# Substitutions in a nanobody against ribosomal protein bL21

The target is the bacterial large ribosomal subunit protein bL21: MYAIIETGGKQYRVSPGDVVEVEKLPQEEGAPVTFDRVLLVADGEKVQVGNPFLPGVTVKGTLLGQIKGKKIIVFKYRAKTNYRRKKGHRQRLSRVRIESIEG

The starting nanobody, numbered sequentially along its chain, is: QVKLEESGGGLVQAGGSLRLSCAASGSTDSIILNGWFRQAPGKEREFVADILRKNGKTYYADSVKGRFTIYRDNYKNTVYLQMNSLKPEDTAVYYCNAVGSPNFEQYWGQGTQVTVSS

Folding the sequences together gives this model.
């Protein structure tokens, strides 16, 4: 059994027991997390597909920690001047234990 | 570098009880979450229960809720799964799981067989 959820503008395939890394969530370590934007649930051969989201379906988890991703460099330039500018960026992420798919 | 070893599996009649133990050794201070999974023959490994070290919060799969209890003895670095009202469908190899900080690595035991006869 698994679900496809959407959070932070990205989609994730999740199953109960997974530890997933998602875009940063506001909860504190140890706090419950609920994902209510569920695109799909598959349970063996039974598949439910949302339009775009399944109403009344949620995915529950526990926030394990807040982390920072690897530092990446984003180049910016202006076409008229052929100028390139280096800019540092770190993606902020949350680790979540997926516990249940409910609904 | 966490090592997990399960014990306490065996044969039990339906309606009976069994307690599984999971002893942790090595870098046990890094453990933030303990869990139990099971795998029946020809099936995928499935989640059973977990317990968070920080606050003791537990979660159970629907199929075992009300019958199984996970708890942790921090002094012994041991996690238990008390299994009551056992059914034939609980027959599986039970695996202990742990998640460590700071990299959230998962550690697995080698499994212990539980067989519930009708």
């Amino acid at each position: 059994m698994y679900a496809i959820i959407e959070t932070g503008g990205k989609q994730y395939r999740v199953s109960p027991g997974d530890v997933v890394e998602v875009e940063k969530l506001p909860q504190e370590e140890g706090a419950p997390v609920t994902f209510d934007r569920v695109l799909l649930v598959a349970d063996g051969e039974k598949v439910q597909v949302g339009n775009p989201f399944l109403p009344g379906v949620t995915v529950k988890g526990t926030l394990l920690g807040q982390i920072k991703g690897k530092k990446i460099i984003v180049f910016k330039y202006r076409a008229k001047t052929n100028y390139r500018r280096k800019k540092g960026h770190r993606q902020r992420l949350s680790r979540v234990r997926i516990e249940s798919i409910e609904g | 570098q966490v090592k997990l070893e399960e014990s306490g599996g065996g044969l039990v009649q339906a309606g009976g009880s069994l307690r599984l133990s999971c002893a942790a050794s090595g870098s046990t201070d890094s453990i933030i979450l303990n869990g139990w999974f099971r795998q029946a023959p020809g099936k995928e490994r499935e989640f059973v229960a977990d317990i968070l070290r920080k606050n003791g919060k537990t979660y159970y799969a629907d199929s075992v809720k009300g019958r199984f209890t996970i708890y942790r003895d921090n002094y012994k670095n041991t996690v238990y799964l008390q299994m009551n009202s056992l059914k034939p469908e609980d027959t599986a190899v039970y695996y202990c799981n742990a998640v460590g900080s700071p990299n959230f690595e998962q550690y697995w035991g080698q499994g212990t067989q539980v067989t519930v006869s009708s």

All structures and binding effects described here are computed, and none is measured.

## CDR2 and the target's G30 and R97

The first mutant carries N55S in CDR2, and predicted affinity falls sharply against the starting design, our reference. The binder's N55 only grazes the target's G30, yet with serine the model cannot place the nanobody reliably. So light a contact does not explain the loss.

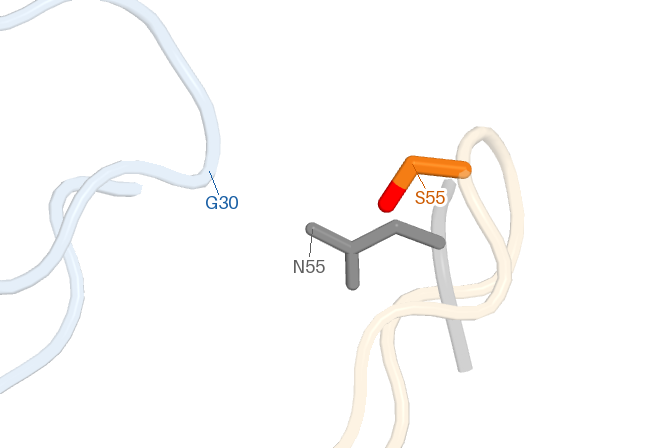
N55S beside the target's G30, with the old side chain in gray, the new one in orange and target residues in blue. Each close-up shows one of several predicted models, with close polar atoms joined by dashes; the discussion ignores those that don't recur across predictions.

Combining D50G and N55G, both in CDR2, also makes predicted affinity fall steeply. In the reference, the binder's D50 forms a salt bridge with the target's R97, while lying near the like-charged E99. Glycine cannot make that bridge, and the binding mode becomes uncertain. Two glycines may also loosen the loop, but this mutant cannot separate their effects.

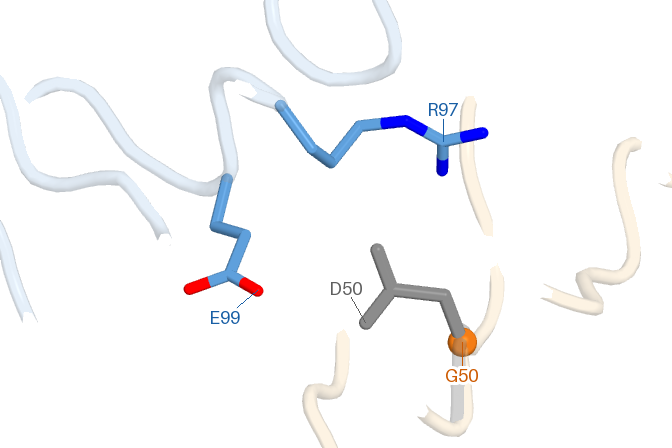
D50G with the target's R97 and E99, the mutant overlaid on the reference pose.

## CDR3 and the target's strands

With F104W in CDR3, predicted affinity falls. The binder's F104 rests against the target's L64, G65, I67 and the long side chain of R95, and tryptophan meets the same residues. The contacts give no clear cause, though the larger ring may fit this surface less well.

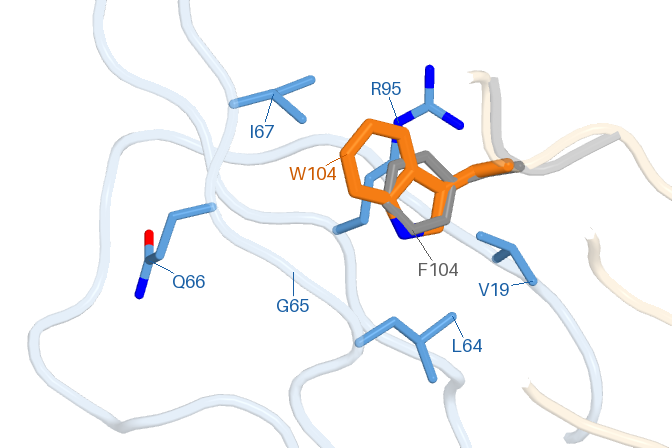
F104W among the target's V19, L64, G65, Q66, I67 and R95.

N97Q, at the base of CDR3, brings a large fall in predicted affinity. The binder's N97 hydrogen-bonds to the target's R97, whereas the glutamine mutant has no dependable placement. Both side chains end in an amide, which suggests that the extra methylene puts it out of position.

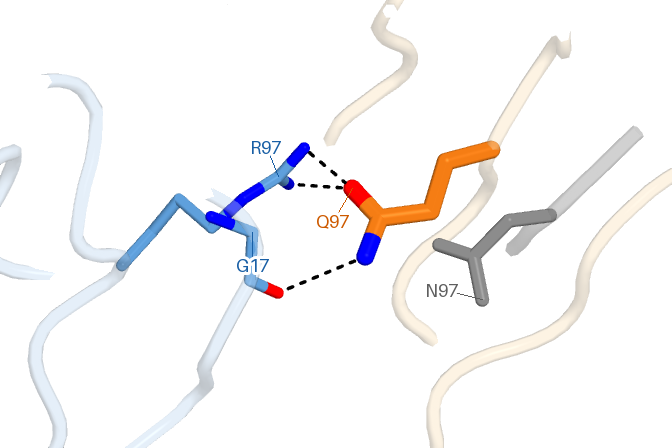
The binder's N97Q with the target's G17 and R97.

Predicted affinity falls a long way when L52F in CDR2 is paired with F104L in CDR3. In the reference, L52 lies against the target's G30, and F104 covers the patch around L64 and I67. The mutant's pose is unresolved. Added bulk at 52, the missing ring at 104, or both could be responsible.

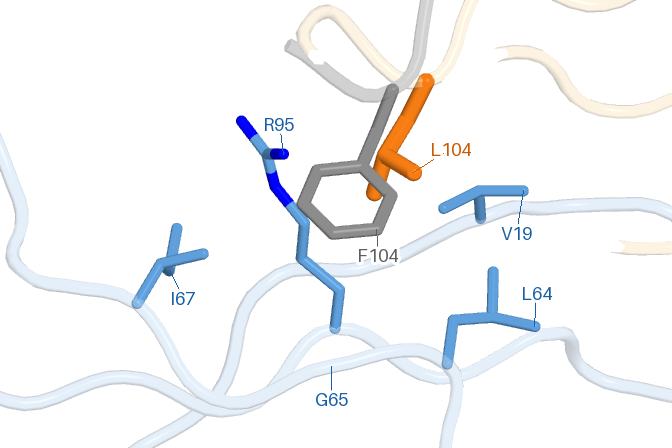
F104L with the target's V19, L64, G65, I67 and R95.

## The margins of the interface

N55L lowers predicted affinity. The asparagine's light touch on the target's G30 gives way to an uncertain complex. Since both a small polar replacement and a hydrophobic one lose ground, N55 may help shape CDR2, as asparagine often does in turns.

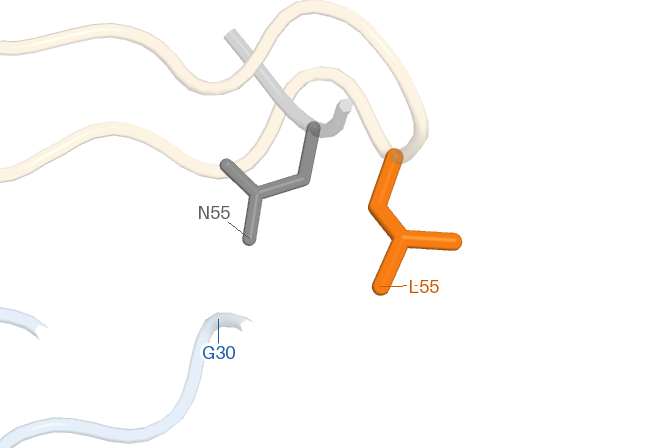
N55L next to the target's G30.

For K57N in CDR2 together with V99P in CDR3, predicted affinity falls heavily. The binder's K57 brushes the target's G30 and P32, and its V99 brushes V19 and R97. The mutant finds no settled orientation. Proline restricts the backbone and could distort CDR3, but neither substitution is tested alone.

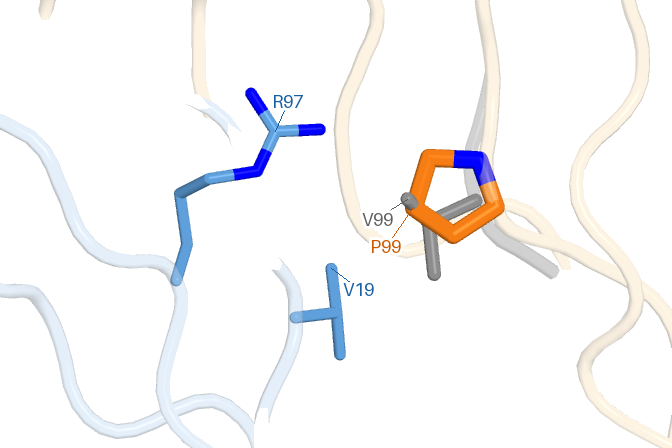
V99P with the target's V19 and R97, the mutant superimposed on the reference pose.

The next mutant joins I32F in CDR1 to Q106L in CDR3, and predicted affinity falls far below the reference. I32 makes only glancing contact with the target's L64, as Q106 does with V19 and R97. Hydrophobic replacements might be expected to firm up these contacts, but the modelled binding mode becomes doubtful, and the cause cannot be assigned to either one.

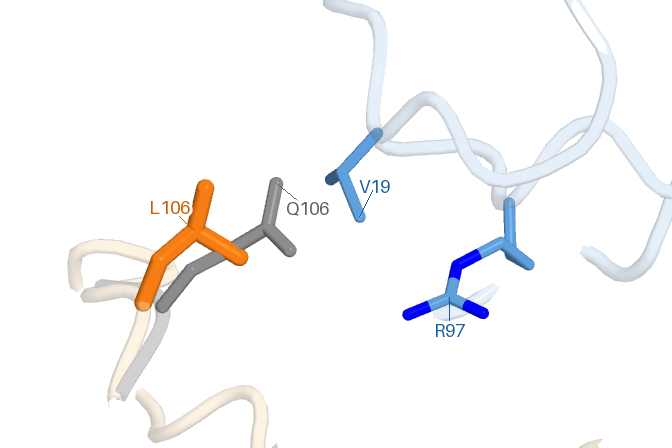
Q106L with the target's V19 and R97, shown on the reference pose.

## The binder's position 50 and the target's R97

Predicted affinity falls with the combination of D50Y and F104W. Tyrosine removes the charge that pairs with the target's R97, while tryptophan enlarges the ring facing L64 and I67. No reliable pose emerges. F104W is already unfavorable by itself, so tyrosine's share is unclear.

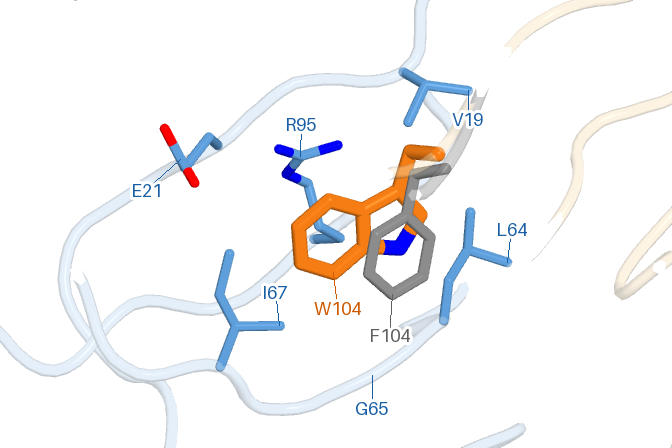
F104W with the target's V19, E21, L64, G65, I67 and R95, the mutant overlaid on the reference pose.

D50S alone also lowers predicted affinity and leaves the nanobody's placement uncertain. Serine removes any repulsion from the target's E99, but gives up the salt bridge to R97. The bridge appears to be worth more than the nearby like charge costs.

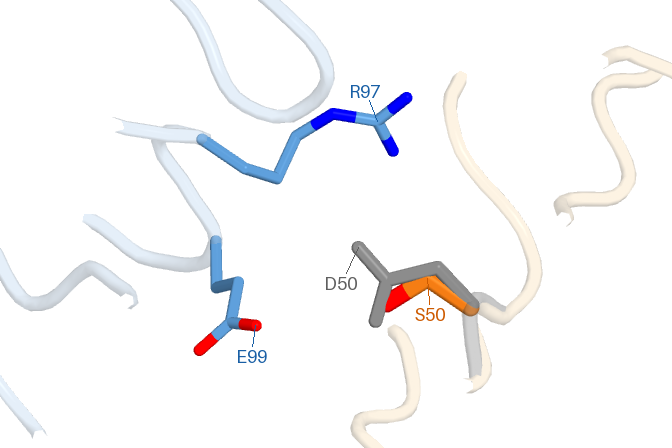
D50S between the target's R97 and E99, shown on the reference pose.

Under D50G alone, the fall in predicted affinity is severe, again without a trustworthy pose. This substitution is therefore enough for a large loss even with N55 intact. Every replacement tried at 50 lacks the carboxylate, supporting the inference that the target's R97 needs an acidic partner here.

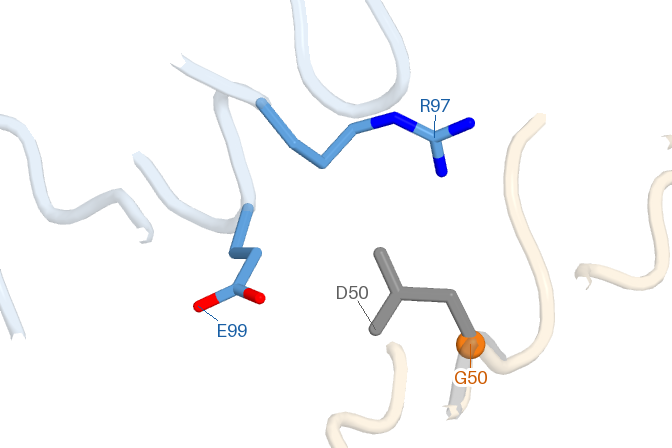
D50G with the target's R97 and E99, the mutant superimposed on the reference pose.

## CDR2 and CDR3 side by side

K57E in CDR2 and Q106E in CDR3 together make predicted affinity rise sharply. Where K57 grazed the target's G30 and P32, E57 has no persistent contact. E106 packs against the target's V19, which glutamine only skimmed, and brings a negative charge near R97. Elsewhere, the binder's I32 settles onto L64, its L52 reaches T62, and the backbone of F104 hydrogen-bonds to R95.

The contacts point toward E106, but the gain belongs to the pair. Both substitutions are carried forward in the new reference.

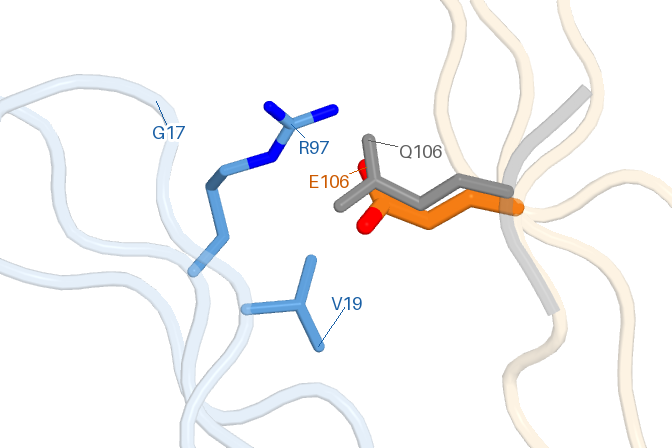
Q106E with the target's G17, V19 and R97.

On this background, D50S with N55L causes a steep fall in predicted affinity. The salt bridge from D50 to the target's R97 is removed, along with an asparagine that now has no steady target contact, and the complex is poorly defined. Each substitution was unfavorable earlier, and the added glutamates do not rescue the combination.

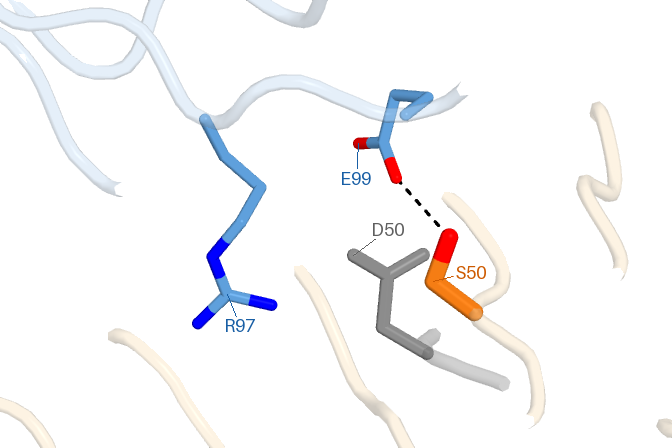
D50S with the target's R97 and E99.

When N55L is instead paired with V99W, predicted affinity falls greatly. N55 has no lasting contact to lose, while the binder's V99 lightly touches the target's V19, L64 and R97. The mutant cannot be positioned with confidence. Tryptophan may crowd this space, though N55L could also contribute.

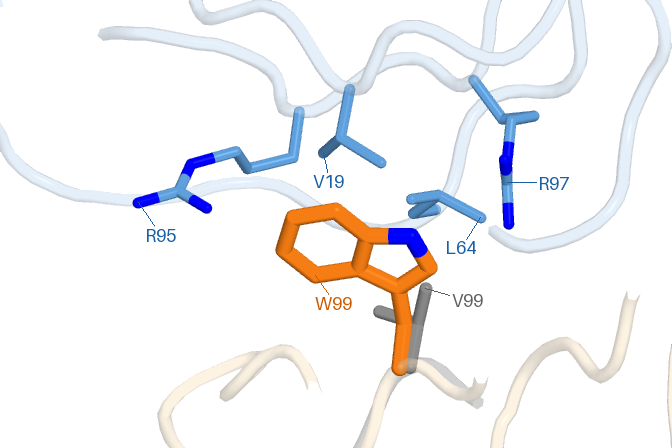
V99W with the target's V19, L64, R95 and R97, shown on the reference pose.

## CDR2 and the target's G30, P32 and T62

Predicted affinity rises with E57R. In place of a glutamate with no stable partner, arginine hydrogen-bonds to the target's T62 and the backbone of G30, and lies against P32. The binder's D50 also gains packing against E99. Arginine's length and branched set of hydrogen-bond donors probably let it span a site that the original lysine only brushed. This mutant becomes the reference, keeping E106.

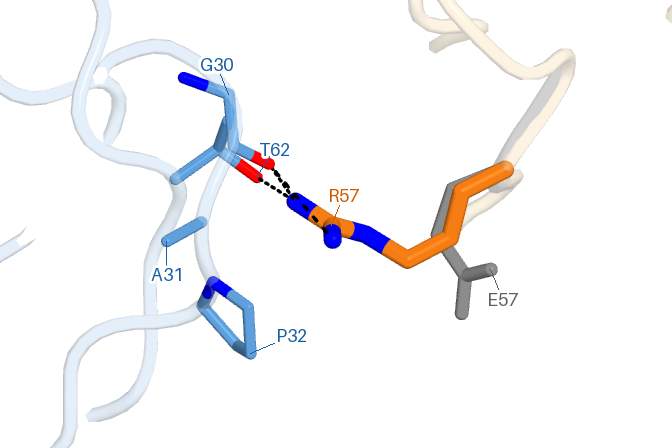
E57R with the target's G30, A31, P32 and T62.

L52W makes predicted affinity fall sharply. The binder's L52 sits against the target's G30 and T62, whereas tryptophan keeps T62 but trades G30 for L64. Packing is also lost between the binder's I32 and the target's L64, between F37 and R97, and between D50 and E99. The large ring seems to push the surfaces out of register, consistent with the earlier loss in the mutant containing L52F.

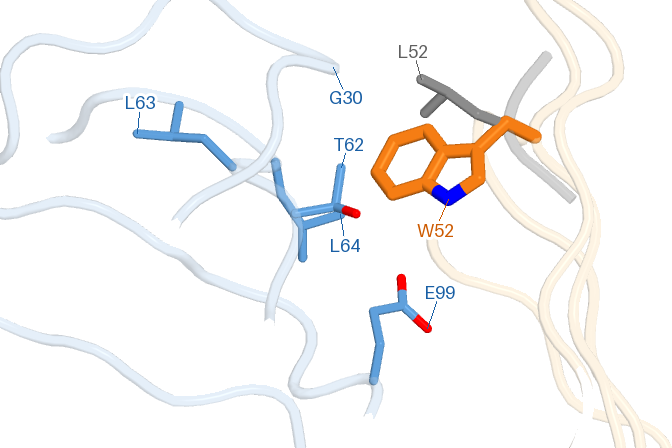
L52W with the target's G30, T62, L63, L64 and E99.

## What this target wants from a binder

The best design is the starting nanobody with K57R and Q106E. Its predicted affinity is far above the start, and its interface is modelled with confidence: QVKLEESGGGLVQAGGSLRLSCAASGSTDSIILNGWFRQAPGKEREFVADILRKNGRTYYADSVKGRFTIYRDNYKNTVYLQMNSLKPEDTAVYYCNAVGSPNFEEYWGQGTQVTVSS

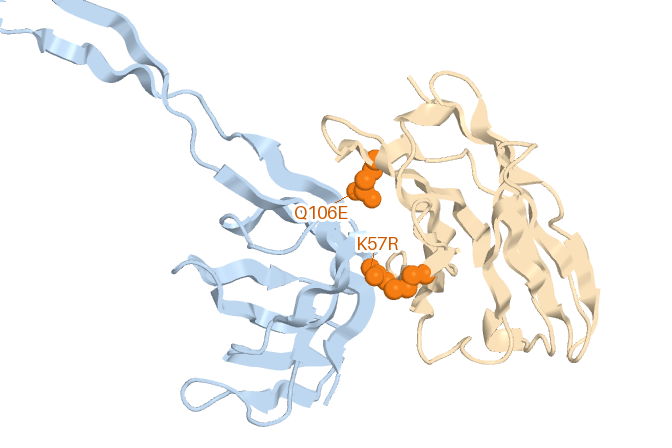
The final complex, with the target in pale blue, the binder in pale orange and the side chains that differ from the start as orange spheres.

The predictions favor surrounding the target's R97 with acidic and polar partners. In the final model, the binder's D50 and E106 form salt bridges with it and N97 adds a hydrogen bond, while L33 and F37 pack against it. They also favor arginine at 57, reaching the target's G30, P32 and T62.

Hydrophobic side chains appear to do best at their original size: phenylalanine at 104 for the target's L64, G65, I67 and R95, and leucine at 52 for G30 and T62. The binder's I32 and L33 also meet L64. Other modelled contacts were never varied: the binder's F37 and F47 on the target's G17, F47 on P16, Y59 on E99, and K54 bonding to the backbone of E29.

The predictions argue against removing the acid at 50, lengthening the amide at 97, or putting tryptophan at 52 or 104. They also favor keeping N55, despite its scant contact with the target. Proline or tryptophan at 99, phenylalanine at 32 and leucine at 106 appear only in unfavorable pairs, so the case against each is less certain.